The target was DCX01_04480, a UPF0102 family protein from Bacteroidota. The site was one face of a helix, carrying both charged and hydrophobic side chains, together with the loop and strand that follow it.

The target sequence: MPPQRIRTSLKSYVVHPKSTNNVSQHKQQLGKEGEEIATAHLIKEKYKILARNYRSGRAEIDIVAMKDDLIIIVEVKTRETDKYGNPEESVGTGKINMLAQGAEDFMLDKDLHNNVRYDIISIIKNQYKTDVHHLIDAFWPGLY

The starting binder, a nanobody: EVQLVESGGGLVQAGGSLRLSCVASGITLSDRLMAWYRQPPGNERDWVATIYKSYIDYADSVKGRFTVSRDNAKNTLYLQMNSLEPEDTATYYCWDVRPMIWGQGTLVTVSS

Co-folded model of the target and the binder:
């Protein structure tokens, strides 16, 4: 049996940095889908949508809505899996302060004087399910 | 520039049917949250239906009578309205929810 040697001495000497585009695009798409699902939920629950992706300074608010004369600041969190002891259903103090500043800016910009409520919409979306958990009055600026 | 143009409204007898169209330009409808709203004479706009990909919801007042769909090749959103009642009389609007852009509306009048 004659030996056969396939030449395997070619090396790649340049290790290109791995592209994070696929991971970043997937997370970005998942976040975009989550925001649409959250908005559809709010519409179904008779909220009026006032703004989406509102930016002022460093503040970014996913959704600004209105119901029962309340202005509702909505933070949307989207993930693919459940986790026990889920910290994703809370908002850190720095984020709370930025959302509160964003809400104040929005209210001033629109000359609105309504009371403000802060909600979280937590979405689990994967190939098997889409679950929406609307946490009404989920956090409060000024307590932290 | 995004534009939404509704058509297909008109006068119809109670129990009749109409199909409304919303033709979009400047966007591709297939990946967007879209809604139908209606404004009865002298009233606020009321939500009718929402479509996002395979997610479709209807207001209770129209469930089972109205069907939303879209034709991606024509970039058109449809509202099929069956078993129309006089309380369905309104100007119907499509809405591109993300940029919050409304069409001009199409009037539907349902007579007794």
């Amino acid at each position: 049996m004659p030996p056969q040697r396939i030449r395997t001495s070619l090396k790649s000497y340049v290790v290109h940095p791995k592209s994070t585009n696929n991971v970043s695009q997937h997370k970005q798409q998942l976040g975009k889908e989550g925001e649409e699902i959250a908005t559809a939920h709010l519409i179904k629950e008779k909220y009026k949508i006032l703004a989406r992706n509102y930016r002022s300074g460093r503040a970014e608010i996913d959704i600004v809505a209105m119901k029962d004369d309340l202005i509702i600041i909505v933070e949307v969190k989207t993930r693919e899996t459940d986790k026990y002891g889920n910290p994703e259903e809370s908002v850190g103090t720095g984020k709370i302060n930025m959302l509160a500043q964003g809400a104040e800016d929005f209210m001033l910009d629109k000359d609105l004087h309504n009371n403000v409520r802060y909600d979280i919409i937590s979405i689990i979306k994967n190939q098997y399910k889409t679950d929406v958990h609307h946490l009404i009055d989920a956090f409060w600026p000024g307590l932290y | 520039e995004v534009q939404l143009v509704e058509s297909g409204g008109g006068l119809v007898q109670a129990g009749g049917s109409l199909r409304l169209s919303c033709v979009a330009s400047g966007i591709t409808l297939s990946d967007r949250l879209m809604a139908w709203y209606r404004q009865p004479p002298g009233n606020e706009r009321d939500w009718v239906a929402t479509i996002y990909k395979s997610y479709i919801d209807y207001a209770d007042s129209v469930k089972g009578r109205f069907t939303v769909s879209r034709d991606n090749a024509k970039n058109t959103l449809y509202l099929q309205m069956n078993s129309l009642e006089p309380e369905d009389t309104a100007t119907y609007y499509c809405w591109d929810v993300r940029p919050m852009i409304w069409g001009q509306g199409t009037l539907v009048t349902v007579s007794s």

Numbering runs sequentially along each chain, rather than by an antibody scheme. Every structure and every verdict on binding came from computation, not measurement.

## Step 1: position 57

The first mutation was D to Q at position 57, in CDR2, where the aspartate formed a salt bridge with target K44. With glutamine in place, the binder was predicted to fall far below the starting design. It had no reliable pose. Losing the charge may have hurt, though the longer side chain could also be responsible.

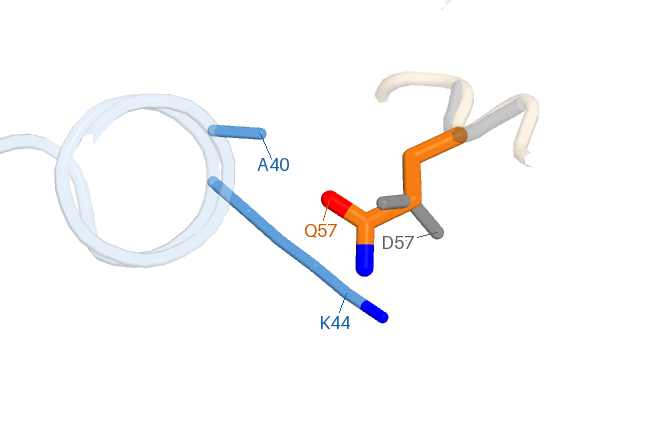
D to Q at position 57, overlaid on the earlier pose, with the old side chain gray, the new one orange, and target A40 and K44 blue. Throughout, dashed lines are the polar contacts of just the one model drawn; the text follows the consensus of the predictions, so the two can differ.

## Step 2: position 57 again

Next came D to I at position 57, again replacing the partner of target K44. Predicted binding was greatly reduced. The binder could not be placed with confidence, and a branched hydrocarbon may have been a poor neighbor for that lysine's charge.

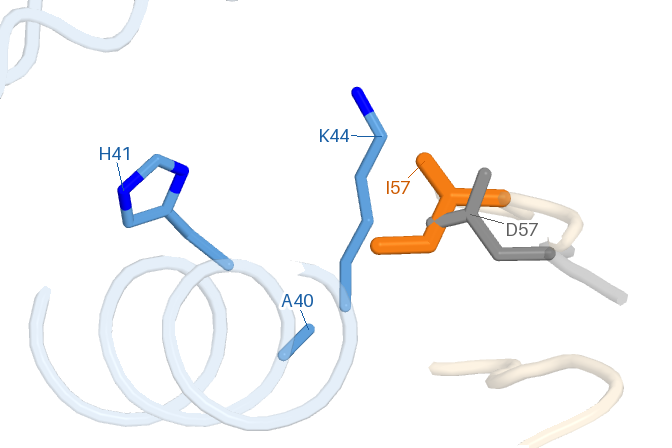
D to I at position 57, with target A40, H41 and K44.

## Step 3: positions 33, 52, 53 and 97

This step combined L to M at position 33, Y to N at 52, K to E at 53 and V to Y at 97. The original residues lined the target helix from E33 to I43. The expected effect on affinity was strongly detrimental, and no dependable pose emerged. A glutamate facing target E33 suggests repulsion, but that mutation was never tested alone.

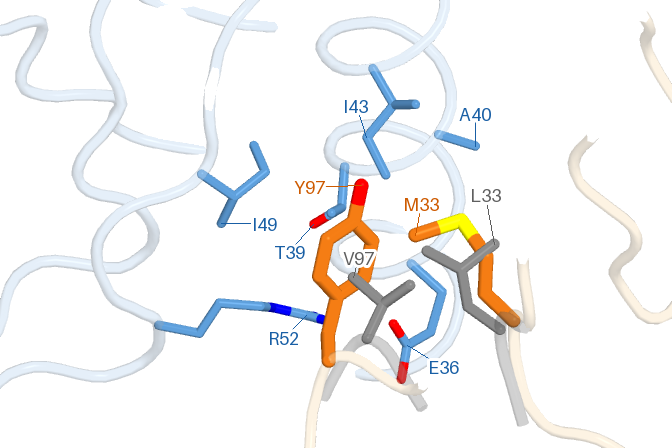
L to M at position 33 and V to Y at 97, overlaid on the earlier pose near target E36, T39 and I43.

## Step 4: position 31

In CDR1, D to W at position 31 replaced a residue with no consistent target contact. The variant showed much weaker predicted binding and no trustworthy pose. The contacts did not explain why.

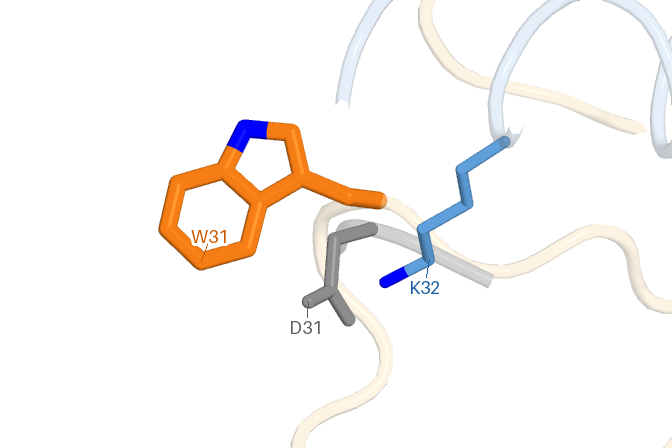
D to W at position 31, overlaid on the earlier pose near target K32.

## Step 5: position 33

Also in CDR1, L to R at position 33 changed a side chain resting against target E36, T39 and A40. With arginine there, the binder was predicted to underperform badly, and its placement was uncertain. Despite the nearby glutamate, this spot probably had little room for a long, charged residue.

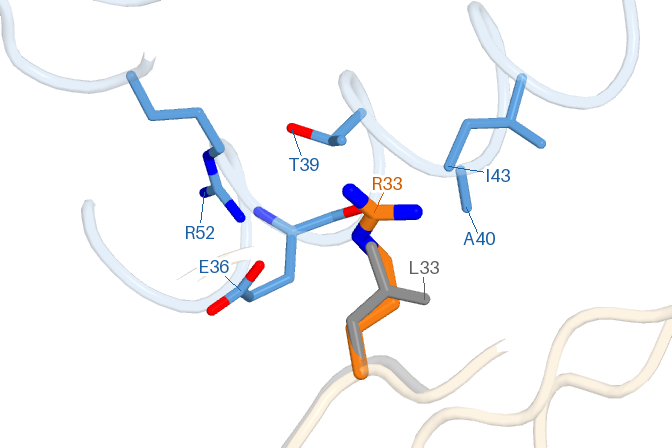
L to R at position 33, overlaid on the earlier pose near target E36, T39 and A40.

## Step 6: position 97

Now V to Y at position 97 was tried alone, in CDR3, where valine touched target I43. Modelled binding dropped sharply, with no convincing pose. The ring was probably too bulky, which could also have been enough to sink step 3.

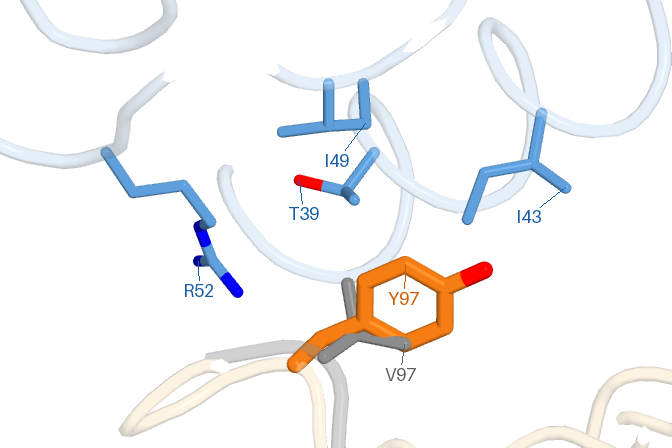
V to Y at position 97, with target T39, I43, I49 and R52.

## Step 7: positions 33, 52, 98 and 100

Here L to H at position 33 came with Y to K at 52, R to H at 98 and M to Q at 100. Binder L33 and Y52 had touched the helix, R98 had paired with target E35 and E36, and M100 had lain along the strand. The predicted effect on affinity was severely detrimental. No pose was reliable, perhaps because several hydrophobic contacts turned polar together.

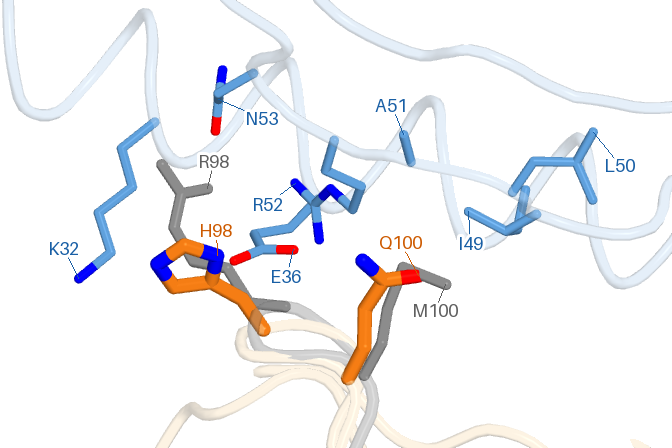
R to H at position 98 and M to Q at 100, overlaid on the earlier pose near target E36, I49 and R52.

## Step 8: position 95

The working design was still the original when W to I at position 95 replaced a CDR3 ring lying against target I49. This variant showed reduced binding in the model. Isoleucine made no lasting contact, and binder M100 lost target L50 and A51, suggesting that tryptophan both reached the strand and supported neighboring contacts.

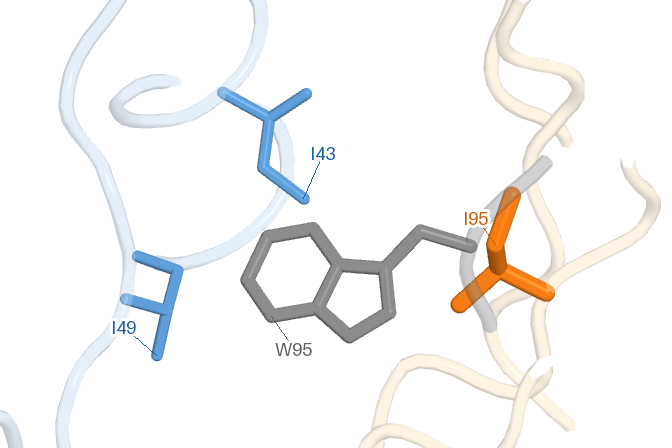
W to I at position 95, with target I43 and I49.

## Step 9: position 50

In CDR2, T to I at position 50 changed a residue that only grazed target A40 and I43. With isoleucine in place, the binder was predicted to outperform the working design, and the mutation was kept.

The new side chain packed against target A40, I43 and K44, so a larger, nonpolar group probably filled a gap over the helix. Elsewhere, binder D46 gained a salt bridge to target K46, binder Y55 moved its hydrogen bond from target T130 to K44, and binder L33 lost target A40.

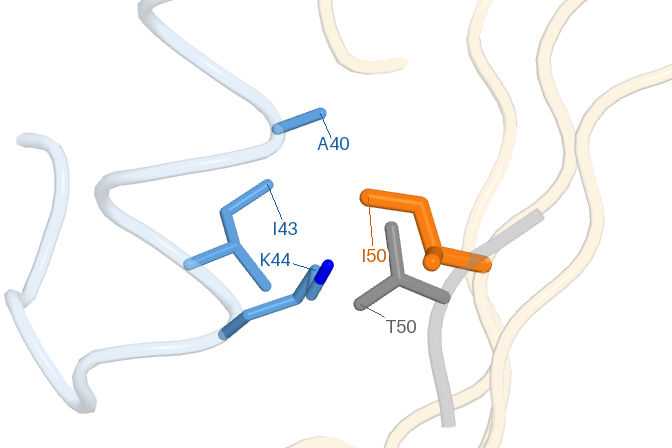
T to I at position 50, with target A40, I43 and K44.

## Step 10: position 98

In CDR3, R to H at position 98 removed an arginine that paired with target E36 but sat near the similarly charged target R52. Predicted binding was reduced. Histidine merely brushed R52, so it apparently gave up the E36 interaction without an adequate substitute.

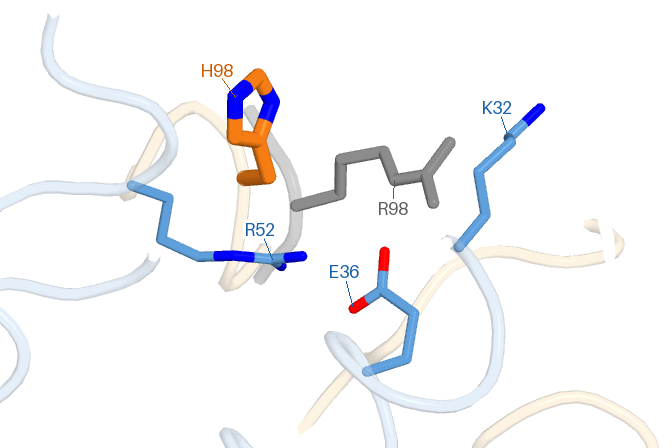
R to H at position 98, with target K32, E36 and R52.

## Step 11: position 100

Then came M to L at position 100, where methionine touched target I49, L50 and A51. The expected effect on affinity was beneficial, and this became the working design. Leucine retained I49 and A51 and exchanged L50 for R52. Its less flexible hydrophobic side chain may have fitted the strand more snugly.

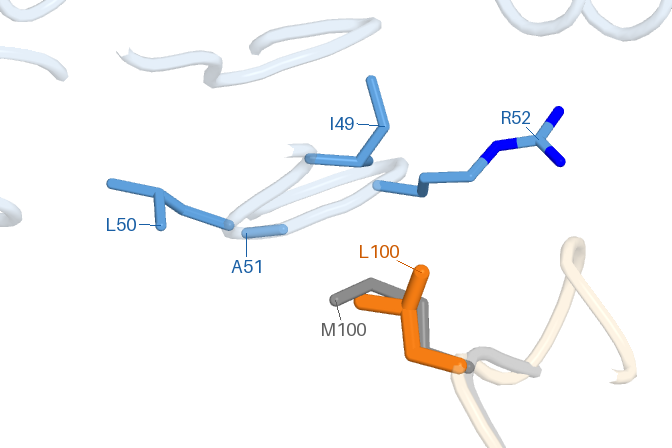
M to L at position 100, with target I49, L50, A51 and R52.

## Step 12: positions 53, 55, 95 and 98

This step joined K to L at position 53, Y to Q at 55, W to F at 95 and R to W at 98. Binder K53 and R98 had paired with target E33 and E36, Y55 had bonded to target K44, and W95 had covered target I43 and I49. The variant showed far weaker computed binding and no credible pose. Removing both salt bridges while shrinking the ring at 95 may have been too much.

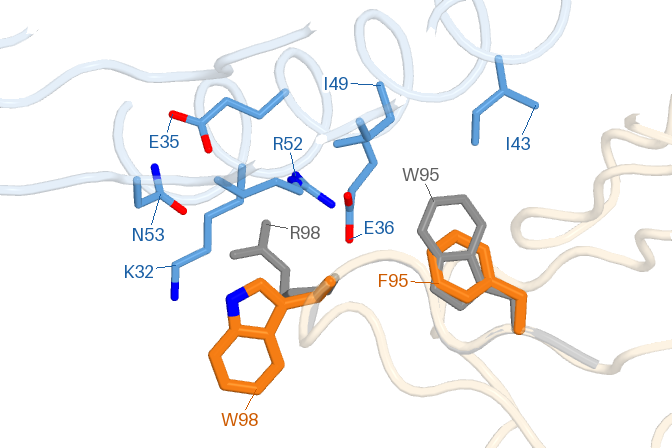
R to W at position 98 and W to F at 95, overlaid on the earlier pose near target E36, I43 and I49.

## Step 13: position 97 again

Next, V to L at position 97 lengthened the side chain against target I43. With leucine in place, the binder was predicted to trail the working design. Leucine added contact with target T39 and a backbone hydrogen bond to target R52, and binder R98 gained polar contacts, but binder W95 lost target I43. The extra bulk may have displaced more valuable packing.

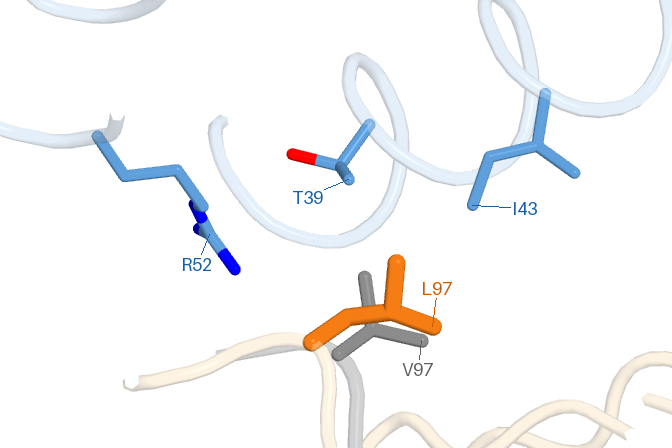
V to L at position 97, with target T39, I43 and R52.

## Step 14: positions 55, 57, 98 and 99

The mutations were Y to Q at position 55, D to S at 57, R to S at 98 and P to L at 99. Binder Y55 and D57 had engaged target K44, R98 had paired with target E36, and P99 had no stable contact. Predicted binding improved, and all four were carried forward.

Binder S98 hydrogen-bonded to target E36, and V97 gained a backbone hydrogen bond to target R52. Binder S57 only skimmed K44, while Q55 and L99 made no persistent contact. Serine at 98 may have relieved repulsion from R52 while still engaging E36, as histidine had not, but no mutation here could be credited alone.

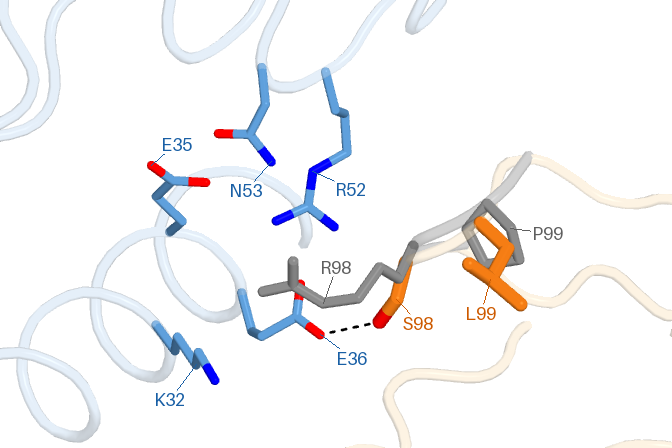
R to S at position 98 and P to L at 99, with target E35, E36 and R52.

## Step 15: positions 53, 57, 95 and 100

Here K to R at position 53 accompanied S to Y at 57, W to R at 95 and L to V at 100. Binder K53 had paired with target E33, S57 had grazed target K44, and W95 and L100 had shared target I49. The modelled effect on affinity was strongly detrimental.

The E33 salt bridge and the contacts at 100 survived, and Y57 leaned on target K44. However, R95 offered only a hydrogen bond to the backbone of target I49, and some framework packing disappeared. Losing the tryptophan's broad surface was a plausible cause, in line with step 8.

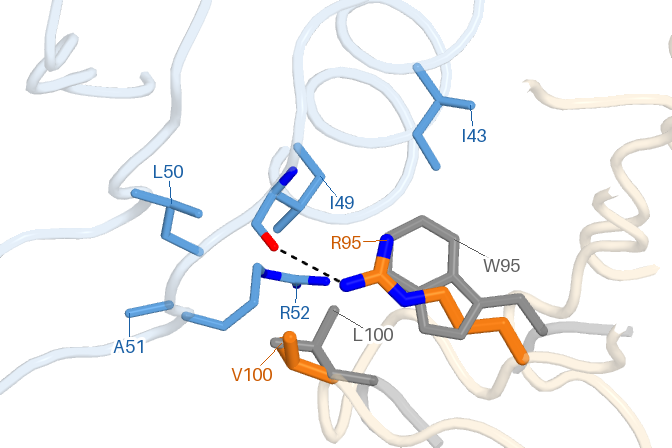
L to V at position 100 and W to R at 95, with target I43, I49 and R52.

## Step 16: positions 50, 52, 97 and 100

This step combined I to L at position 50, Y to L at 52, V to I at 97 and L to F at 100. The first three had rested on the target helix, and L100 on the strand. The variant showed greatly reduced predicted binding.

All four replacements still touched the target, but the hydrogen bonds to target R52 and E36 vanished, and binder W95 again lost target I43. Hydrophobic character alone was apparently insufficient when the shapes changed.

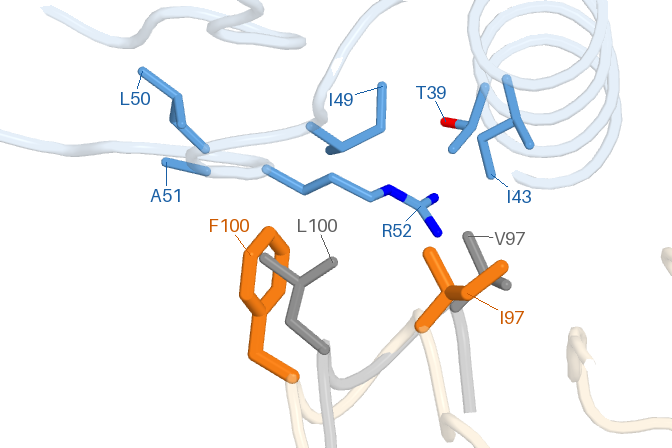
L to F at position 100 and V to I at 97, with target I43, I49 and R52.

## What the predictions favored

The best design came from step 14 and was predicted to bind far better than the start. It carried the new residues I50, Q55, S57, S98, L99 and L100.

Its sequence: EVQLVESGGGLVQAGGSLRLSCVASGITLSDRLMAWYRQPPGNERDWVAIIYKSQISYADSVKGRFTVSRDNAKNTLYLQMNSLEPEDTATYYCWDVSLLIWGQGTLVTVSS

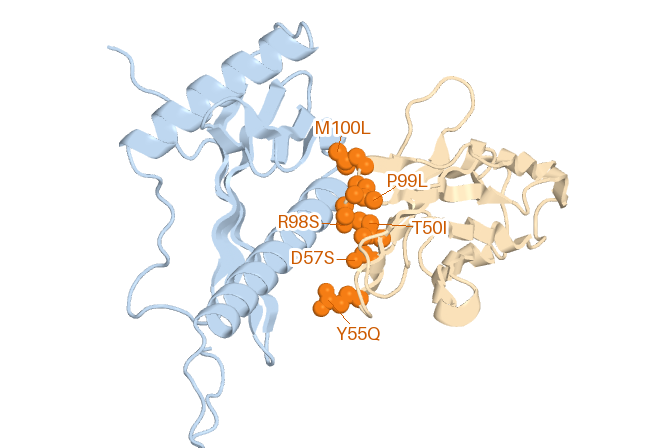
The final complex, with the target pale blue, the binder pale orange and the mutated side chains as orange spheres.

The predictions favored a closely fitted hydrophobic core over target I43 and I49: isoleucine at binder position 50, a broad tryptophan at 95, a small valine at 97 and leucine at 100, supported by framework Y37 and W47. Binder L33 and Y52 covered the helix around target E36.

Around that core, the favored design paired binder K53, E44 and D46 with the oppositely charged target E33, K48 and K46, respectively. A small, neutral hydrogen-bonding residue served at 98, and the salt bridge at 57 was dispensable in that combination.

The predictions argued against enlarging 97, replacing the tryptophan at 95, or introducing arginine at 33, tryptophan at 31, histidine at 98, or glutamine or isoleucine at 57. Added contacts did not rescue variants that lost the packing between binder W95 and target I43.